The starting design was a nanobody set against a GTP-binding protein from Gammaproteobacteria, possibly just one domain of it.

Target sequence: MRYTRNMVTGASTANLAIILIDARNGVVEQTIRHSYLVSLLGIKHIVVCINKMDMVDYSGDVYHSIIDKYRVLAQQLKLQDVTYIPVSALK

Starting nanobody: QVQLVESGGGLVQAGGSLRLSCAASGSISNFLNVGWYRQAPGKQRELVATIFSVGIIYYADSVKGRFTISRDNAKNTVYLQMNSLKPEDTAVYYCRHYAPRGLKSETYWGQGTQVTVSS

The two are predicted to dock like this:
């Protein structure tokens, strides 16, 4: 099953988690588990990277369907500062 | 609530330029995604370019290097600068906007503006 990596990047004041979602698969069980762990750790800033957008031809409908589903999860986990970024592994 | 109005289309000779505008009737501060689509007669509507709220931009291969999408937040307007136009760029061009409404993203379409490139 696909998993999402967390990355904490620190300056003196910031906790950041990155949740990686494959645009082809959307929000999956690993996404939910990693988001729950981020919530338990009290991390203030969450960046959700919707990856492999090139594999879905940068479809806005795909991108926003994933974001809509993640917003429901984020509300349930009481995550407050979530930013969404489309990305791809283009060469 | 949000209405999108395209303008700037017209007739232009091959090699020429046009600048399309997509003006929103309300605030665009919460734009999640703006794209330009086009539909030629007898063809399906296709994505031309999109700009996401964080400034990441995508272009279709057919227009890359010739078209530039941009936005002016003060004017609540998104632009498509079209250079080196070709007859195959002839189409109705549509602006599309995604904005949050509660936990869902709503999408809005403009009415379209005709671009005709003569040889």
């Amino acid at each position: 099953m696909r998993y999402t990596r967390n990355m904490v990047t620190g300056a003196s004041t910031a906790n950041l988690a990155i949740i990686l979602i494959d645009a082809r698969n959307g929000v999956v069980e690993q996404t939910i588990r990693h988001s729950y762990l981020v919530s338990l750790l009290g991390i203030k800033h969450i960046v959700v990277c919707i990856n492999k957008m090139d594999m879905v031809d940068y479809s806005g409908d795909v991108y926003h369907s994933i974001i809509d589903k993640y917003r429901v999860l984020a509300q349930q986990l009481k995550l407050q500062d979530v930013t969404y970024i489309p990305v791809s592994a283009l060469k | 609530q949000v209405q999108l109005v395209e303008s700037g289309g017209g007739l232009v000779q091959a090699g020429g330029s046009l600048r399309l505008s997509c003006a929103a009737s309300g605030s665009i501060s919460n734009f999640l995604n703006v794209g330009w689509y086009r539909q030629a007669p007898g063809k399906q509507r296709e994505l031309v370019a999109t700009i996401f709220s964080v400034g990441i931009i995508y272009y279709a291969d057919s227009v890359k290097g010739r078209f530039t999408i941009s936005r002016d937040n003060a004017k609540n307007t998104v632009y498509l600068q079209m250079n080196s136009l070709k007859p195959e760029d002839t189409a109705v061009y549509y602006c599309r906007h995604y904005a949050p409404r509660g936990l869902k993203s709503e999408t809005y379409w403009g009415q379209g503006t005709q671009v005709t490139v003569s040889s």

Residues are numbered sequentially along each chain, without an antibody numbering scheme. The nanobody lay across a target helix and a neighboring strand and loop. From CDR1, its Leu32 and Asn33 met target His64. From CDR2, its Phe52, Val54, Ile56 and Tyr58 covered a patch formed by target Tyr58, Tyr63, Ile85 and Pro86. CDR3 followed the helix, with binder Arg96 forming a salt bridge to target Asp61, and binder Tyr98, Ser105 and Leu103 reaching target residues from Gly60 to Gln75.

Every structure and outcome here was computed, and none was measured in a laboratory. Each trial made one or two swaps in the running best, initially the starting design, and was compared with it.

## Trial 1: positions 98 and 105

Adding Tyr98Phe + Ser105Arg to the binder made predicted binding far weaker. Tyr98 had hydrogen-bonded to target Asp61, and Ser105 to target His64, Asp68 and Arg71. The variant could not be placed with confidence, so its contacts were unknown. Phenylalanine lacks tyrosine's hydroxyl, and arginine would bring bulk and positive charge close to target Arg71, but the pairing left the cause open. Neither swap was kept.

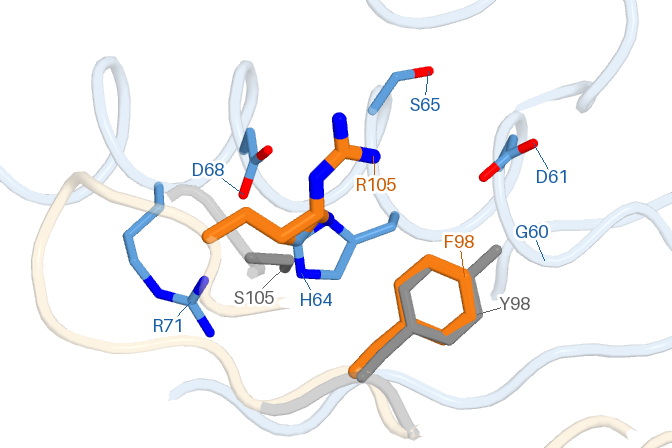
Tyr98Phe + Ser105Arg near target Asp61, His64, Asp68 and Arg71, with old side chains gray, new ones orange and target residues blue. Throughout, dashed lines are the polar contacts of just the one model drawn; the text follows the consensus of the predictions, so the two can differ.

## Trial 2: position 33

When Asn33Gln was made, modelled recognition of the target improved. Both residues hydrogen-bonded to target His64 and rested against it, while binder Phe52 lost its contact with target Tyr58. Glutamine carries the same amide on a longer arm, which may have eased the geometry, though the contacts alone did not explain the gain. Gln33 entered the running best.

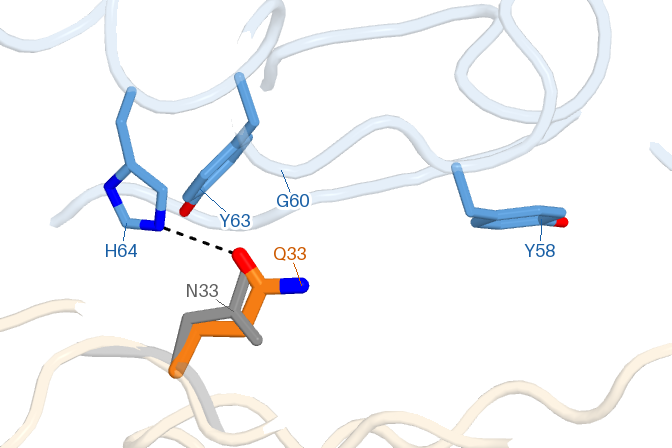
Asn33Gln beside target Tyr63 and His64.

## Trial 3: position 33

For Gln33Arg, the model expected binding to fall steeply. Glutamine had donated or accepted a hydrogen bond at target His64, whereas the arginine variant found no reliable placement. This CDR1 site seemed to suit a neutral amide better than a longer, charged side chain. Gln33 stayed.

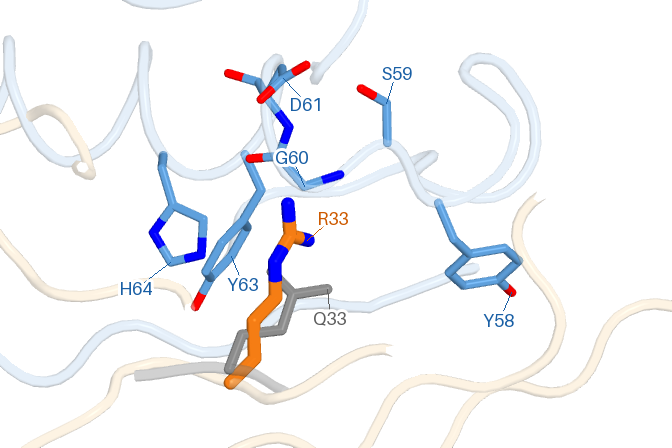
Gln33Arg laid onto the earlier design's pose, near target Tyr58, Asp61 and His64.

## Trial 4: position 58

Next came Tyr58His, and the predicted call was enhanced binding. At this CDR2 position, the old and new rings both lay against the target's own Tyr58. The smaller, more polar histidine may have fitted better beside that loop, but no new contact accounted for the difference. His58 was carried forward alongside Gln33.

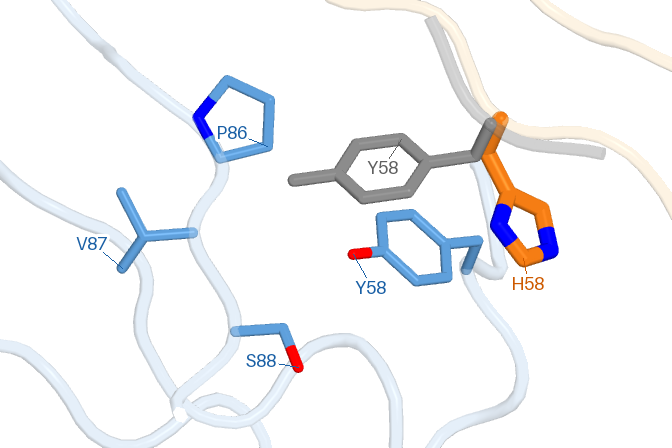
Binder swap Tyr58His beside target Tyr58 and Pro86.

## Trial 5: position 98

The Tyr98Phe swap left predicted affinity about the same. Phenylalanine still covered target Gly60 and His64 but gave up the hydrogen bonds to the side chain and backbone of target Asp61. The ring therefore appeared to matter more than its hydroxyl. This also cast suspicion on Ser105Arg in the first trial, although the background had since changed. The running best retained Tyr98.

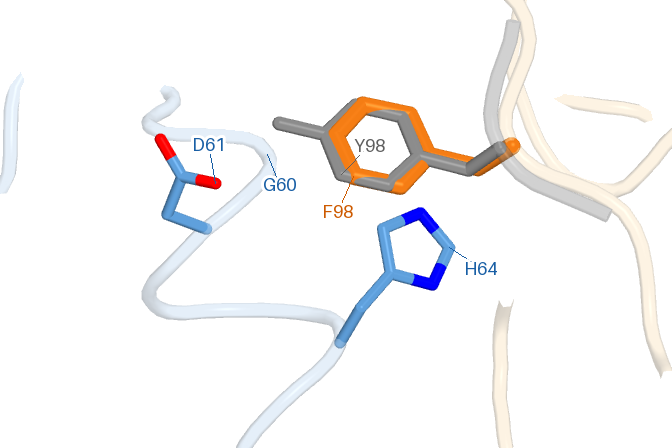
Tyr98Phe against target Gly60, Asp61 and His64.

## Trial 6: positions 32 and 103

Adding Leu32His + Leu103Asp was predicted to weaken binding greatly. His32 touched target His64 as leucine had. Leu103 had nestled against target Arg71 and Val72, but Asp103 only grazed Asp68, Arg71 and Gln75. Binder Ser105 also lost its hydrogen bond to target Arg71, and binder Lys64 came near the like-charged target Lys91.

An acid might seem a natural partner for arginine, yet no salt bridge appeared. Lost nonpolar contact was a plausible cause, though neither swap was tested alone. Both were discarded.

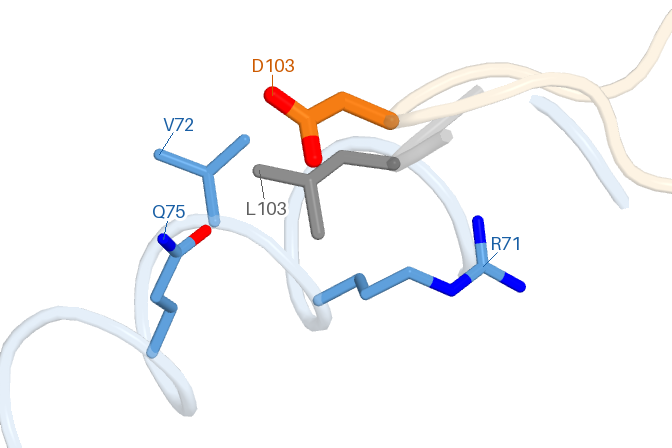
Leu103Asp near target Arg71, Val72 and Gln75.

## Trial 7: position 105

With Ser105Val in place, computed recognition deteriorated. Serine had hydrogen-bonded to target His64, Asp68 and Arg71, with a further bond from its backbone to Asp68. Valine merely leaned on His64, and binder Leu103 lost its hold on target Arg71 and Val72. The small hydroxyl probably both satisfied this polar cluster and helped seat the surrounding CDR3. Ser105 remained.

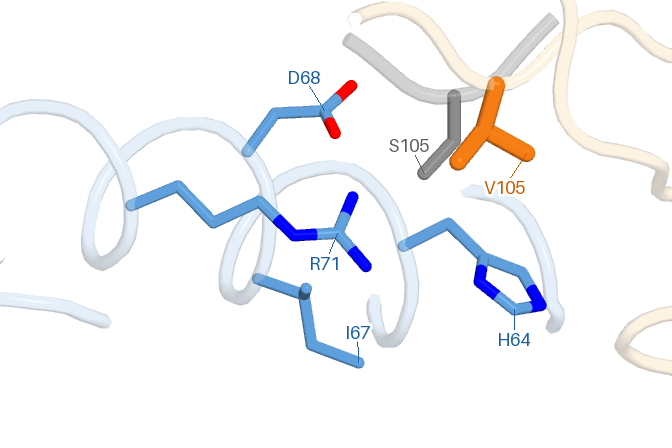
Ser105Val among target His64, Ile67, Asp68 and Arg71.

## Trial 8: positions 56 and 100

For Ile56Val + Pro100Gln, the model expected binding to rise. In CDR2, valine preserved isoleucine's contact with target Pro86 using one carbon fewer. In CDR3, proline had scarcely reached target Arg71, whereas the longer, more flexible glutamine settled against it. That added contact offered a likely explanation, but the credit could not be divided between the swaps. Both joined Gln33 and His58 in the running best.

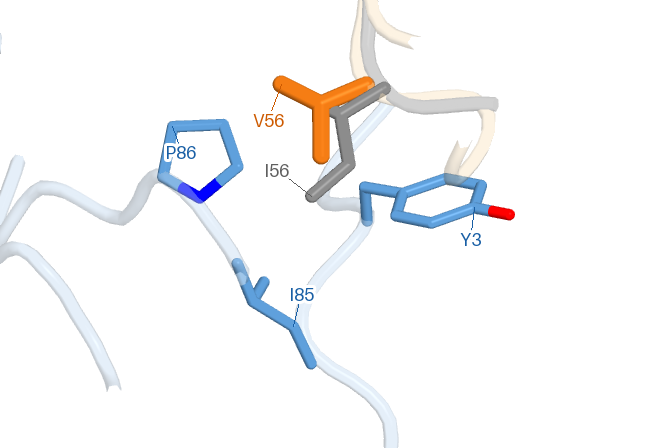
Ile56Val next to target Ile85 and Pro86.

## Trial 9: positions 58 and 100

His58Tyr + Gln100Pro restored two starting residues, and the prediction was reduced binding. Tyrosine met target Tyr58 just as histidine had, while proline again fell almost out of reach of target Arg71. The result agreed with the earlier gains without showing which reversal cost more. His58 and Gln100 were retained.

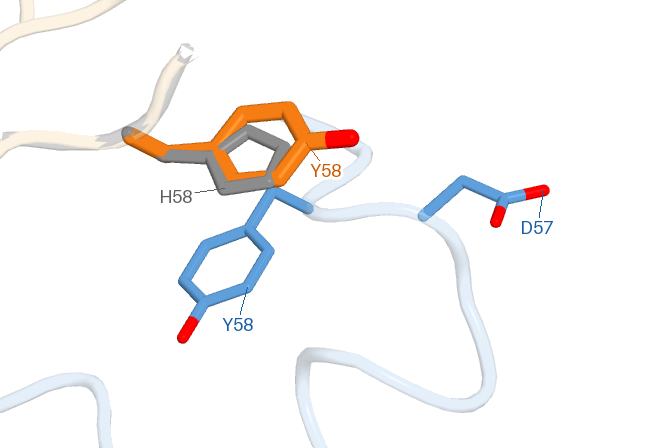
Binder swap His58Tyr near target Asp57 and Tyr58.

## Trial 10: positions 55 and 105

The Gly55Met + Ser105Gln pair severely compromised predicted affinity. Gly55 in CDR2 had made no lasting target contact, while Ser105 had sat amid its hydrogen bonds to the helix. No trustworthy pose emerged for the variant. Glutamine can form hydrogen bonds too, but may have been too long for serine's place, and methionine might separately have disturbed CDR2. Neither was adopted.

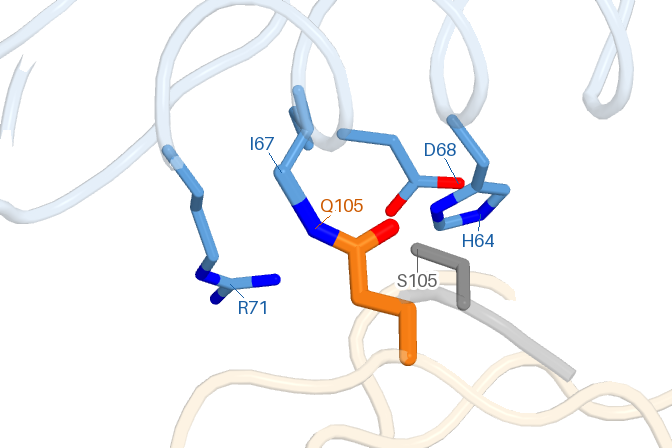
Ser105Gln beside target His64, Asp68 and Arg71.

## Trial 11: positions 52 and 98

Adding Phe52His + Tyr98His made modelled binding much weaker. Phe52 had spanned target Tyr58, Tyr63 and Pro86, and Tyr98 had covered target Gly60 and His64. With histidines at both sites, the model could not settle on a binding arrangement. Smaller, more polar rings may have covered these surfaces poorly, though either swap could have dominated. The original rings stayed.

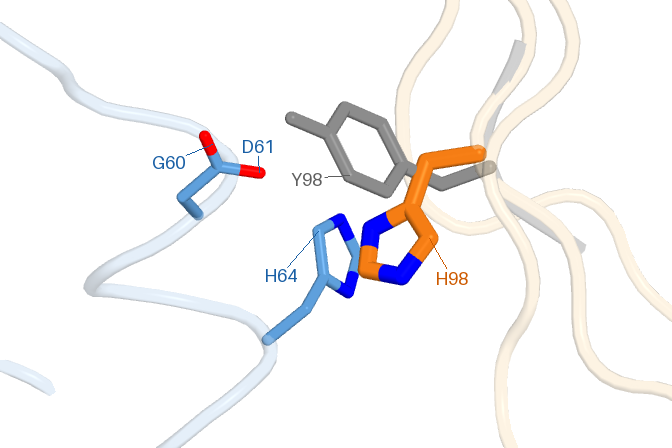
Tyr98His laid onto the earlier design's pose, beside target Gly60, Asp61 and His64.

## Trial 12: positions 58 and 103

When His58Tyr + Leu103Thr was made, predicted recognition deteriorated sharply. His58 had touched target Tyr58, while Leu103 had lain along target Arg71 and Gln75 and hydrogen-bonded to Arg71 through its backbone. The variant's position was too uncertain to assign contacts. Earlier designs had docked with tyrosine at 58, so the short, polar threonine was the likelier culprit, although it was not isolated. Both swaps were dropped.

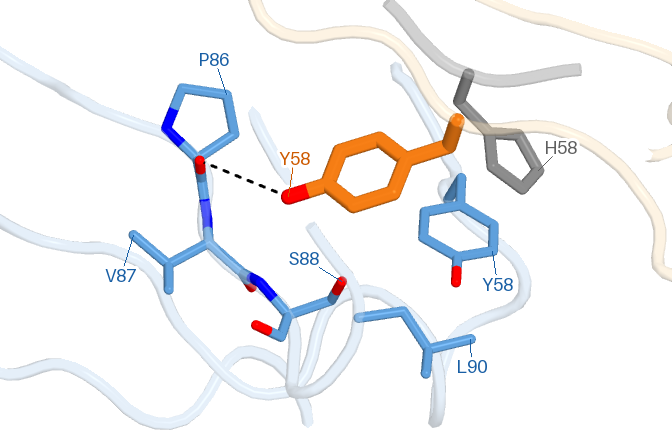
Binder swap His58Tyr near target Tyr58, Pro86 and Ser88.

## Trial 13: position 98

For Tyr98Ile, the model expected a large fall in binding. Isoleucine still touched target His64 but lost the contact with Gly60 and the hydrogen bonds to Asp61. Binder Ser105 also stopped hydrogen-bonding to target His64. Since phenylalanine had given up the same Asp61 bonds at little cost, the site apparently needed a broad, flat ring, and hydrophobicity alone was not enough. Tyr98 was kept.

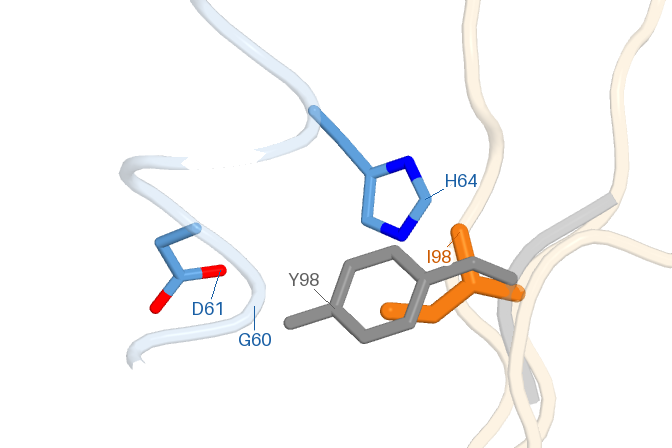
Tyr98Ile near target Gly60, Asp61 and His64.

## Trial 14: positions 33 and 100

Next came Gln33Arg + Gln100Glu, and the predicted call was greatly reduced binding. Gln33 had hydrogen-bonded to target His64 and Gln100 had rested on target Arg71, but the variant lacked a dependable pose. Arg33 had already had that effect alone, so the trial revealed little about whether glutamate could pair with Arg71. Both glutamines remained.

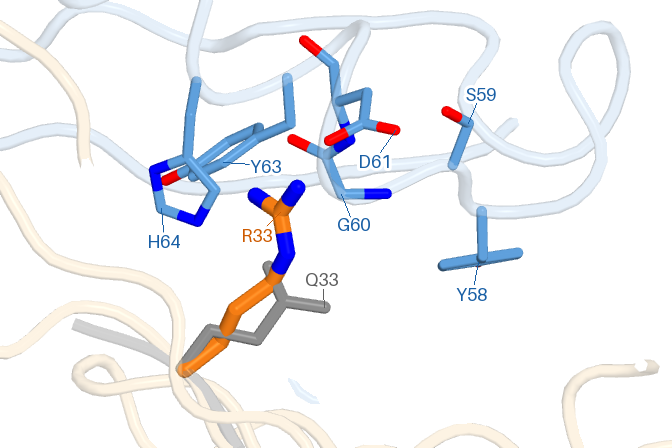
Gln33Arg laid onto the earlier design's pose, near target Asp61, Tyr63 and His64.

## Trial 15: positions 98 and 103

The Tyr98Arg + Leu103His pair heavily compromised computed affinity. It replaced the ring over target Gly60 and His64 and the leucine along target Arg71 and Gln75, and no convincing complex resulted. Arginine could in principle pair with target Asp61, but binder Arg96 already did so. Trading two packing residues for more polar ones probably hurt, in unknown proportions. Neither swap was carried forward.

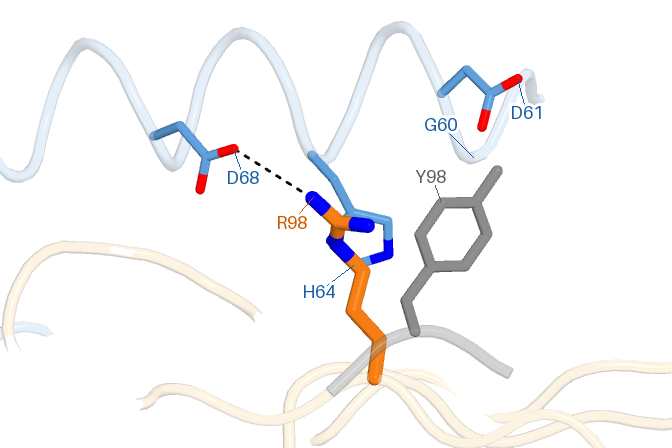
Tyr98Arg near target Asp61, His64 and Asp68.

## Trial 16: position 55

Adding Gly55Asn made essentially no difference to predicted binding. Neither glycine nor asparagine held a consistent contact with the target, suggesting that this CDR2 position lay outside the working interface. Its tolerance of asparagine did not establish that the earlier methionine had been harmless. Gly55 stayed.

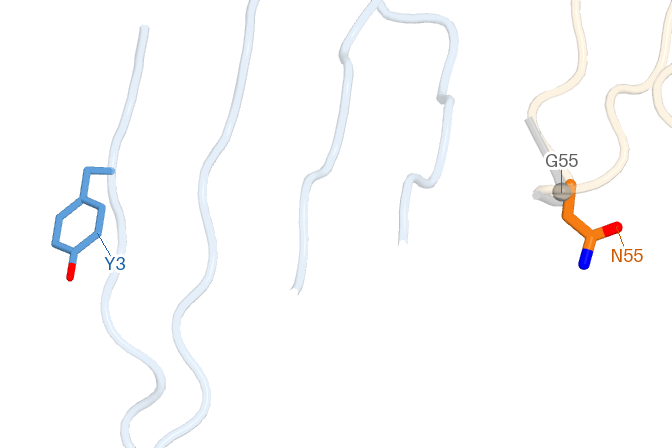
Gly55Asn shown with target Tyr3.

## The overall best and what the target favored

The overall best was the design from trial 8, carrying Asn33Gln + Ile56Val + Tyr58His + Pro100Gln. Its interface was modelled with confidence, and its predicted binding was far better than that of the starting design.

Final nanobody: QVQLVESGGGLVQAGGSLRLSCAASGSISNFLQVGWYRQAPGKQRELVATIFSVGVIHYADSVKGRFTISRDNAKNTVYLQMNSLKPEDTAVYYCRHYAQRGLKSETYWGQGTQVTVSS

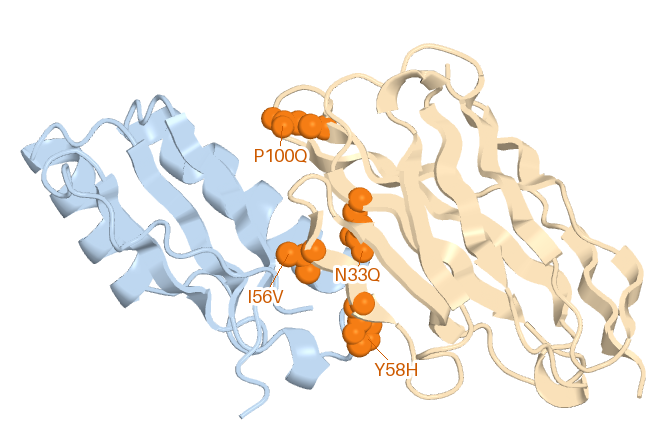
The final complex, with the target pale blue, the binder pale orange and side chains that differ from the start as orange spheres.

The predictions favored a binder built around target His64 and its helix. That meant a neutral amide at binder position 33, preferably glutamine, a six-membered aromatic ring at 98, and a small hydroxyl at 105 to link target His64, Asp68 and Arg71. Binder Leu32 and the salt bridge from binder Arg96 to target Asp61 were also present in the final interface, though neither was probed alone.

Around target Arg71, the predictions favored leucine at binder 103 and glutamine at 100. On the patch of target Tyr58, Tyr63 and Pro86, they favored histidine at binder 58, accompanied by Phe52 and Val56. Except for His58, the support for these choices came from paired swaps.

The clearest things to avoid were arginine at binder 33, isoleucine at 98 and valine at 105. Paired trials also argued, less directly, against long side chains at 105 and polar replacements at 52 and 103. No swap that introduced a charged residue belonged to an improved design, even with an opposite charge nearby on the target.